Antibody variants against a bacterial BrnT family toxin

The antibody Fv in this series covers a surface of a bacterial BrnT family toxin made up of a short helix and the loop after it, several neighbouring strands, and both ends of the chain.

Target sequence: MHLEYDPAKRAANLRKHGIDLEDARPVLFDPCAVVRENQDAEREQRFIAVGLDALGRVLTVIYTYRPPDVIRLISARPATSSEKQAYEA

Starting design: VH: EVQLVQSGAEVKKPGSSVKVSCKASGGSFFLYLVSWVRQAPGQGLEWMGGIVQALDTTNYAQKFQGRVTITADESTSTAYMELSSLRSEDTAVYYCARMDLFMENGVVSWGQGTLVTVSS VL: NFMLTQPHSVSESPGKTVTISCTRSSGGSGRLIVYWYQQRPGSAPTTVIYRNTNRPSGVPDRFSGSIDSSSNSASLTISGLKTEDEADYYCQSYDRSTKTEVFGGGTKLTVL

Backbone model:
Amino acid sequence: MHLEYDPAKRAANLRKHGIDLEDARPVLFDPCAVVRENQDAEREQRFIAVGLDALGRVLTVIYTYRPPDVIRLISARPATSSEKQAYEA
Amino acid sequence: EVQLVQSGAEVKKPGSSVKVSCKASGGSFFLYLVSWVRQAPGQGLEWMGGIVQALDTTNYAQKFQGRVTITADESTSTAYMELSSLRSEDTAVYYCARMDLFMENGVVSWGQGTLVTVSS
Amino acid sequence: NFMLTQPHSVSESPGKTVTISCTRSSGGSGRLIVYWYQQRPGSAPTTVIYRNTNRPSGVPDRFSGSIDSSSNSASLTISGLKTEDEADYYCQSYDRSTKTEVFGGGTKLTVL
């Protein structure tokens, strides 16, 4: 599996944020997404993407990229007002 | 840097189909947006459709809906575009392009193009 | 969906600067994200600007991209023009609501 997540984190994310990680995957392929590297990542390079999911929600997704072909979703939540404004501006 | 290598030129009769291949040398298509774009002689670039294999999704331009099929094979790193019910107006150079959307790299890589000529 | 409008042609002398515009029609919404492609005669397109302002490795810094949100437009600026810059230039954007791509009509740059 090249696009993956921890099942326990999937369940926790749904409980905490109301977002299923499975539904957050399209954010990673939004050509309009605002993407930045998380400078606090010590062991794995982490990225933060703000973009649109398949349901029309603007989400903030945290993921890692393990070259050459593995992306791991860590968390997803609704974008904050300022994040949504930056995405839509 | 990935190189996209397309299949060779084809001459087709009206009413037939063509299937153009695009192989990623030194890369893959699974985690990328792959687009097909054509250019008729003396004309601009026209988007036909695209695929994100990791999401199992395809999207087509309305003009080509029903005539175009875009697929990809992860095991061979090859994308395909098939256009059916060919007409003379389909004479064009057909390009594949791969968009890198998730790292710092947002660069689009283009194949060399495949000339498809539709004539009686 | 929306359209992207470019001038049909522009020309300028070697060493000078040109700017090629790309204007999104009112049917487009959200932040304008534009890619710029160069196509020399007989060749496939190549990327000169991605995501409005970024240059791929190997593209000279005399190529620059910008956006003007108030006019709903993007621009490609080429300074220090060289004869090798003579090509067709296309802008391209993405319609996130329909998940489709939109190309501008292209601009022929002539370097005299």

All structures and binding changes here are computed predictions, not measurements. Binder residues carry H: for the heavy chain or L: for the light chain, and target residues have no prefix. Numbering runs sequentially along each chain rather than following an antibody scheme. Each design is compared with the parent sequence, the best one so far.

H:L55 in CDR-H2 rests against target residues R25, P26 and F29. Is it true that L to Y at position H:55 would impair recognition?

Result: True, predicted recognition is severely impaired, and the parent sequence stays. No reliable binding pose emerges, so new contacts are unknown; tyrosine may be too bulky to lie against this helix.

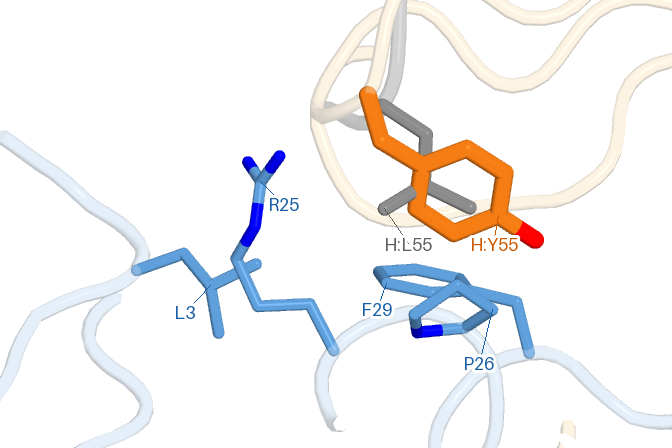
L to Y at position H:55, overlaid on the parent's pose, with the old side chain gray, the new one orange and target R25, P26 and F29 blue. In every panel, a dashed line is a polar contact in that particular model; the text follows the consensus of the predictions, so the two can differ.

H:M103 in CDR-H3 touches F47 and Y65. Would M to I at position H:103 help or hurt the interaction?

Result: It is predicted to help, and is carried forward. Isoleucine touches the same rings, while H:Y32 and H:E104 gain hydrogen bonds to the target backbone. A shorter side chain may let its neighbours settle closer.

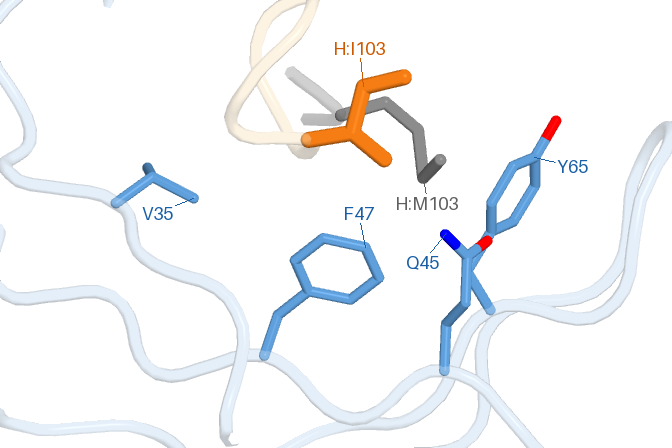
M to I at position H:103, with target F47 and Y65.

H:L31 in CDR-H1 contacts H2, D69, V70 and I71. Is binding diminished by L to F at position H:31?

Result: Yes, predicted binding is diminished. Phenylalanine meets H2, L3 and F29 and leaves the D69 to I71 strand, perhaps because its ring cannot fit where leucine sits.

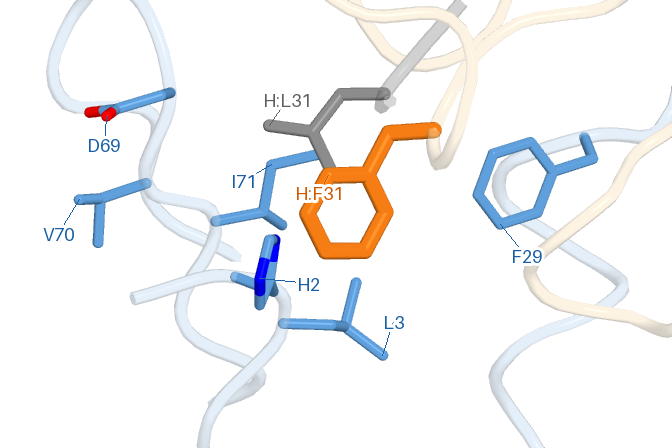
L to F at position H:31, with target H2, L3, F29 and I71.

H:V52 in CDR-H2 touches F29, while L:E101 in CDR-L3 has no lasting contact. What do V to I at position H:52 and E to Y at position L:101 do to complex formation?

Result: Complex formation is predicted to be favoured, and both are kept. Isoleucine stays on F29, tyrosine reaches P31, and L:R96 gains a salt bridge to E88. More buried nonpolar surface probably helps, though neither substitution can be credited alone.

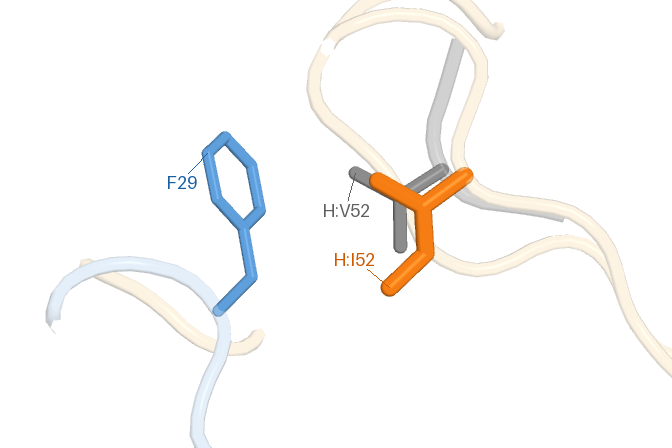
V to I at position H:52, with target F29.

H:I52 now lies against F29. How would I to Y at position H:52 change the interaction?

Result: It is expected to weaken it greatly. The binder cannot be placed with confidence, which suggests that the space beside F29 accepts valine or isoleucine but not a large ring.

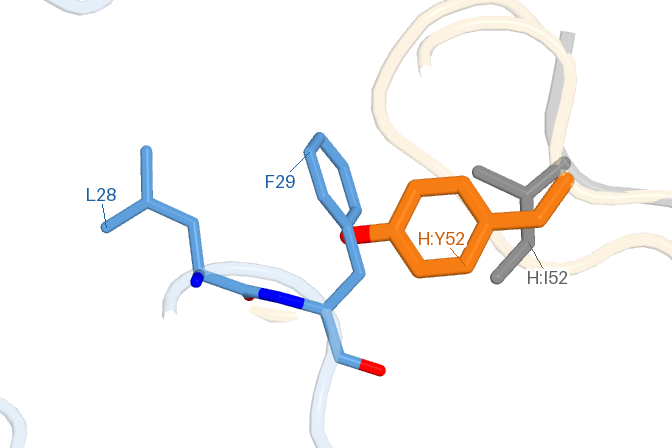
I to Y at position H:52, overlaid on the parent's pose, with target L28 and F29.

L:R31 in CDR-L1 hydrogen-bonds to the backbone of C32 and Y87 and touches A89. Is it true that R to I at position L:31 would impair recognition?

Result: True, predicted recognition falls sharply. Isoleucine only touches C32, and the salt bridge from L:R96 to E88 disappears. Arginine's reach and hydrogen-bond donors probably tie these two target segments to the binder.

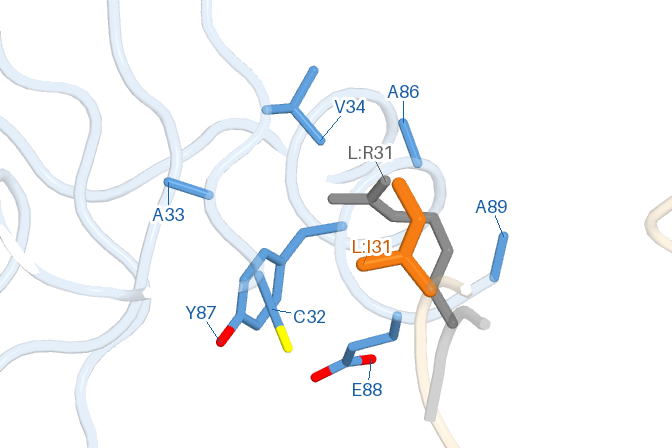
R to I at position L:31, with target C32, Y87 and A89.

L:Y94 in CDR-L3 covers P31 and C32. Is Y to I at position L:94 bad news for binding?

Result: Yes, modelled binding suffers badly. Isoleucine retains P31 but loses C32, and L:R96 again parts from E88. The broad ring seems to span this loop better than a branched side chain.

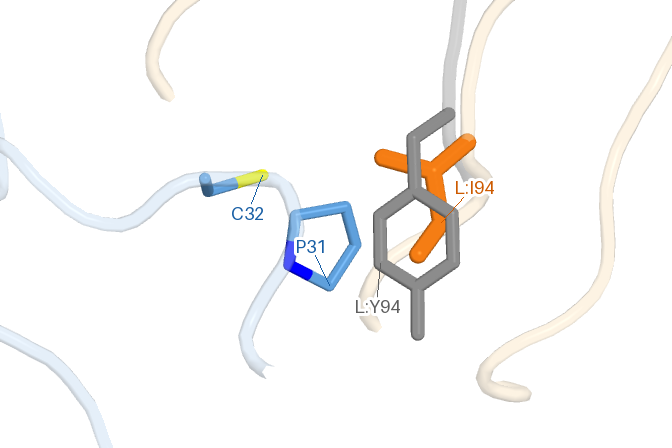
Y to I at position L:94, with target P31 and C32.

H:E104 in CDR-H3 touches only V35. How does E to P at position H:104 affect complex formation?

Result: It is predicted to be favoured, and proline joins the parent sequence. It contacts V35, R36 and F47, while H:F102 gains packing against Y63. Proline may stiffen the loop, and removing a negative charge near E37 could also help.

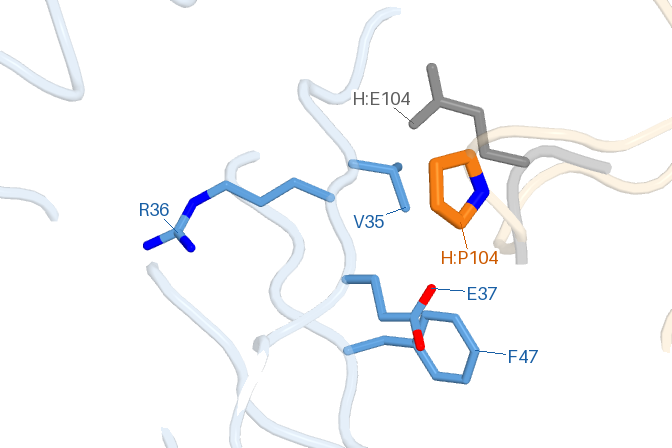
E to P at position H:104, with target V35, R36, E37 and F47.

H:L31 contacts L3, D69, V70 and I71, and H:A54 in CDR-H2 touches F29. Would L to H at position H:31 with A to L at position H:54 help or hurt?

Result: The pair is predicted to hurt greatly. Histidine turns to M1 and F29, and the new leucine stays on F29. Leaving the strand may again be costly, but crowding at H:54 could contribute.

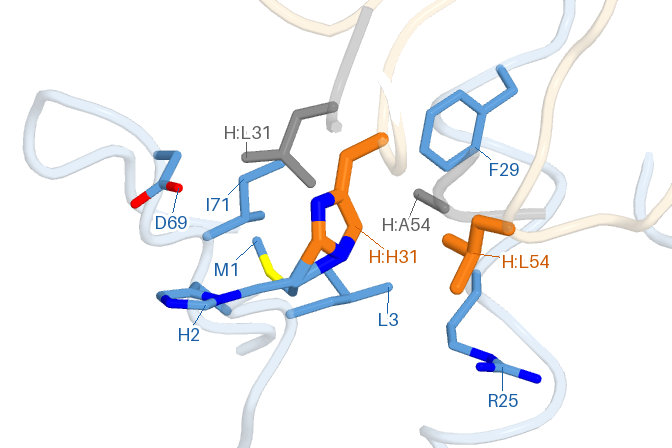
L to H at position H:31 and A to L at position H:54, with target M1, F29, D69 and I71.

H:F102 in CDR-H3 nestles against Y63, Y65 and I71, and its backbone hydrogen-bonds to Y63. Is binding diminished by F to G at position H:102?

Result: Yes, computed binding drops. Glycine merely grazes L28 and Y63, and H:P104 slips off V35 and R36. Removing the ring probably leaves a gap and loosens the loop.

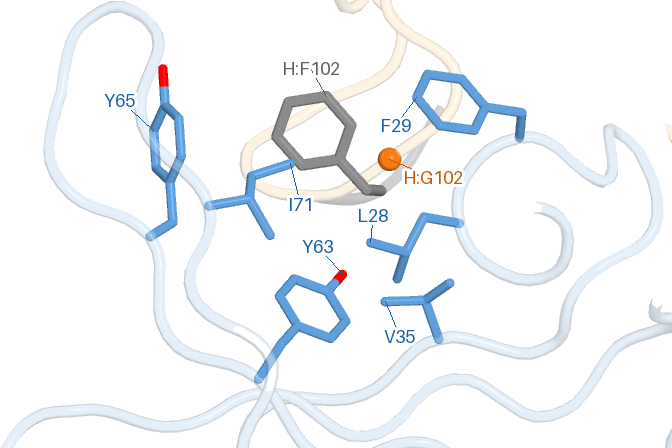
F to G at position H:102, with target Y63, Y65 and I71.

In CDR-H3, H:D100 makes no consistent contact and H:I103 touches Y65. What happens to complex formation with D to N at position H:100 and I to S at position H:103?

Result: It is predicted to be about unaffected, so the parent sequence stands. Serine just brushes V35 and Y63. Bulk at H:103 appears dispensable, unless the two substitutions offset each other.

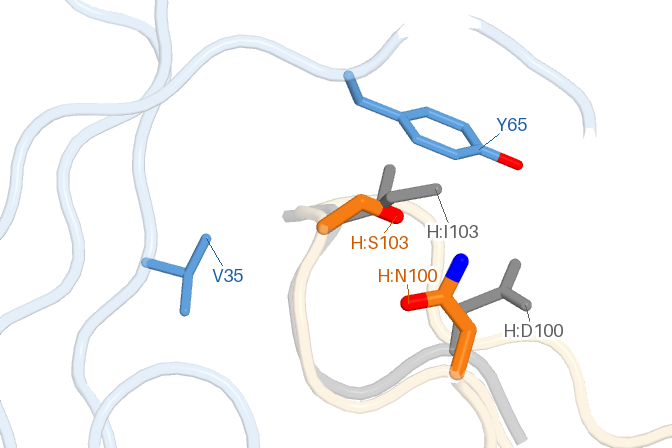
D to N at position H:100 and I to S at position H:103, with target V35 and Y65.

With H:I103 still against Y65, how would I to V at position H:103 change the interaction?

Result: Predicted binding hardly changes, and isoleucine stays. Valine reaches both F47 and Y65, so isoleucine's extra carbon seems to add little.

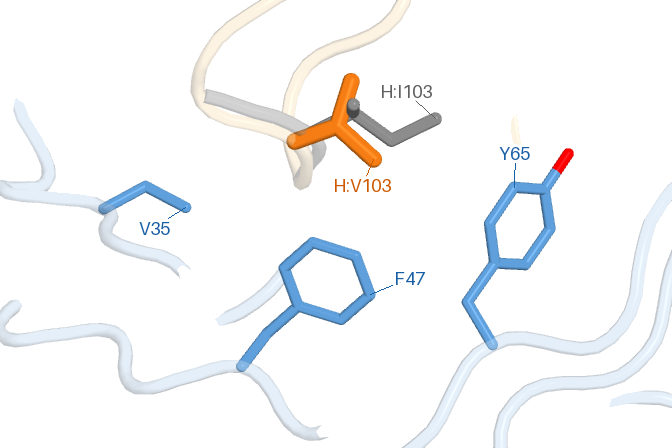
I to V at position H:103, with target F47 and Y65.

H:P104 contacts V35, R36 and F47; L:R31 touches A89 and hydrogen-bonds to the backbone of C32, A33, A86 and Y87. Is it true that P to K at position H:104 with R to V at position L:31 would impair recognition?

Result: True, modelled recognition is impaired. Lysine keeps V35 and bonds to the D30 backbone, while valine retains only A89. The lost arginine bonds are a likely cause, though losing proline may matter too.

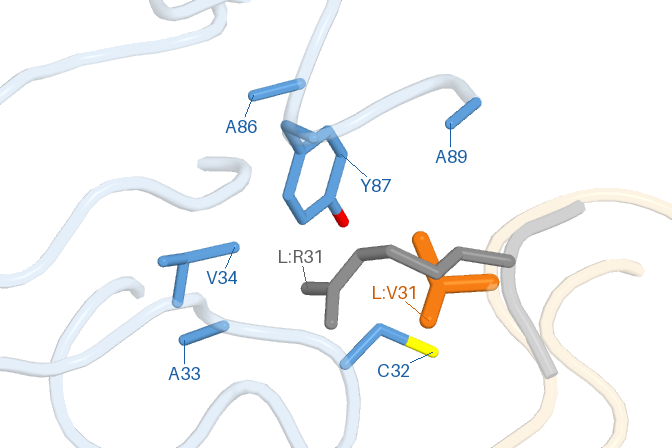
R to V at position L:31, with target C32, A33, Y87 and A89.

The ring of H:F102 sits against Y63, Y65 and I71. Is F to N at position H:102 bad news for binding?

Result: Yes, predicted binding suffers. Asparagine hydrogen-bonds to the backbone of V27, L28 and D30 and touches L28 and V35, but gives up Y65 and I71. The new polar bonds apparently cannot replace the ring's packing.

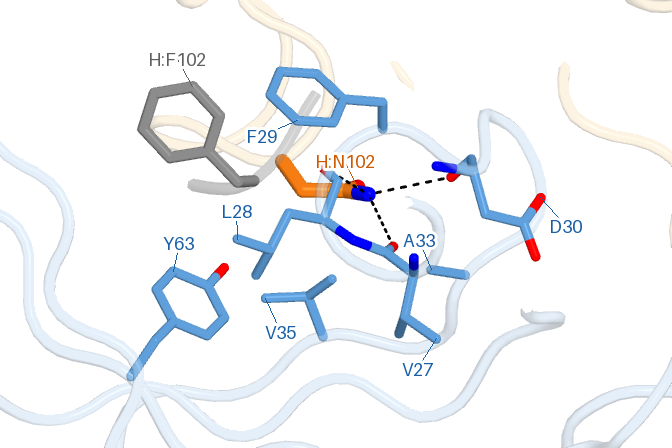
F to N at position H:102, with target V27, L28, D30 and Y63.

In CDR-H1, H:F30 touches target H2, and H:L31 meets L3, D69, V70 and I71. What do F to L at position H:30 and L to R at position H:31 do to complex formation?

Result: It is predicted to be strongly disfavoured. H:L30 keeps H2, and arginine forms a salt bridge with D69 and hydrogen bonds to Y65 and the P68 backbone. However, H:Y32 loses its own bonds to those last two, and nonpolar contact from H:31 to V70 and I71 goes. These losses may outweigh the gains, though the substitutions cannot be separated.

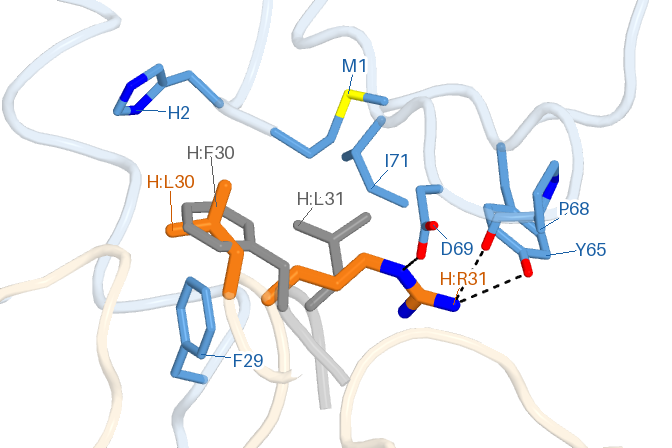
F to L at position H:30 and L to R at position H:31, with target H2, Y65, P68 and D69.

H:F30 rests on target H2, and H:I103 on Y65. Would F to T at position H:30 with I to T at position H:103 help or hurt?

Result: They are predicted to help, and both are kept. H:T30 still touches H2, H:T103 meets F47, and H:L31 gains Y65. Small, partly polar side chains may fit more easily here, but the contacts offer no clear explanation or way to divide the credit.

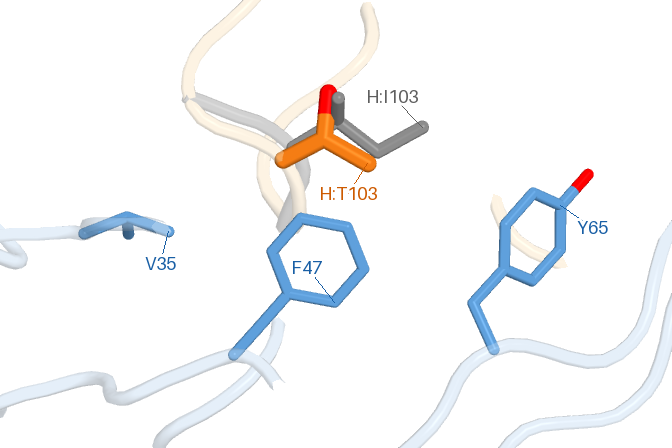
I to T at position H:103, with target F47 and Y65.

H:F102 now contacts Y65 and I71, with its backbone bonded to Y63. Is binding diminished by F to I at position H:102?

Result: Yes, it is expected to be diminished. Isoleucine keeps the backbone bond and touches F29, Y63 and I71, but misses Y65. As glycine and asparagine also lose Y65, aromatic packing there probably matters.

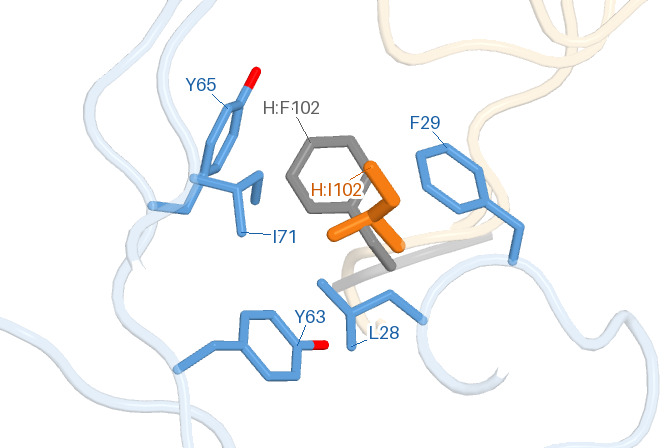
F to I at position H:102, with target F29, Y63, Y65 and I71.

The best design carries H:T30, H:I52, H:T103, H:P104 and L:Y101, and is predicted to bind far better than the start.

Final design: VH: EVQLVQSGAEVKKPGSSVKVSCKASGGSFTLYLVSWVRQAPGQGLEWMGGIIQALDTTNYAQKFQGRVTITADESTSTAYMELSSLRSEDTAVYYCARMDLFTPNGVVSWGQGTLVTVSS VL: NFMLTQPHSVSESPGKTVTISCTRSSGGSGRLIVYWYQQRPGSAPTTVIYRNTNRPSGVPDRFSGSIDSSSNSASLTISGLKTEDEADYYCQSYDRSTKTYVFGGGTKLTVL

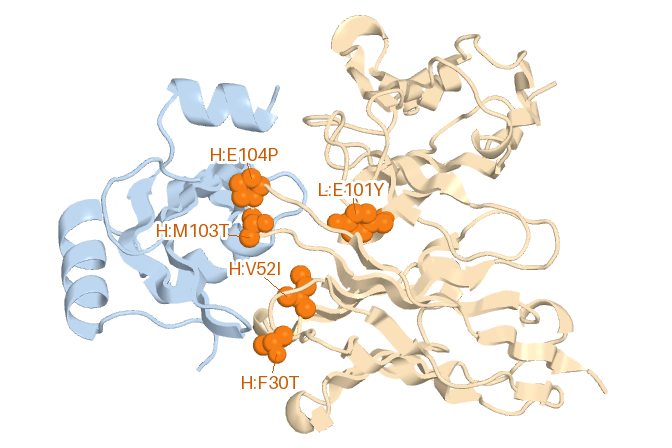
The final complex, with the target pale blue, the binder pale orange and side chains that differ from the start as orange spheres.

Against this target, the predictions favour aliphatic side chains around F29, at H:52 and H:55, and leucine at H:31 along the D69 to I71 strand. In CDR-H3 they favour phenylalanine at H:102 against Y65 and I71, a compact side chain at the tolerant H:103, and proline at H:104 against V35, R36 and F47. In the light chain they favour tyrosine over P31 at L:94, and possibly at L:101, with arginine at L:31 to bond to the target backbone. They disfavour bulky rings at H:31, H:52 and H:55, branched nonpolar replacements at L:31, L:94 and H:102, and trading nonpolar packing near I71 for extra polar bonds.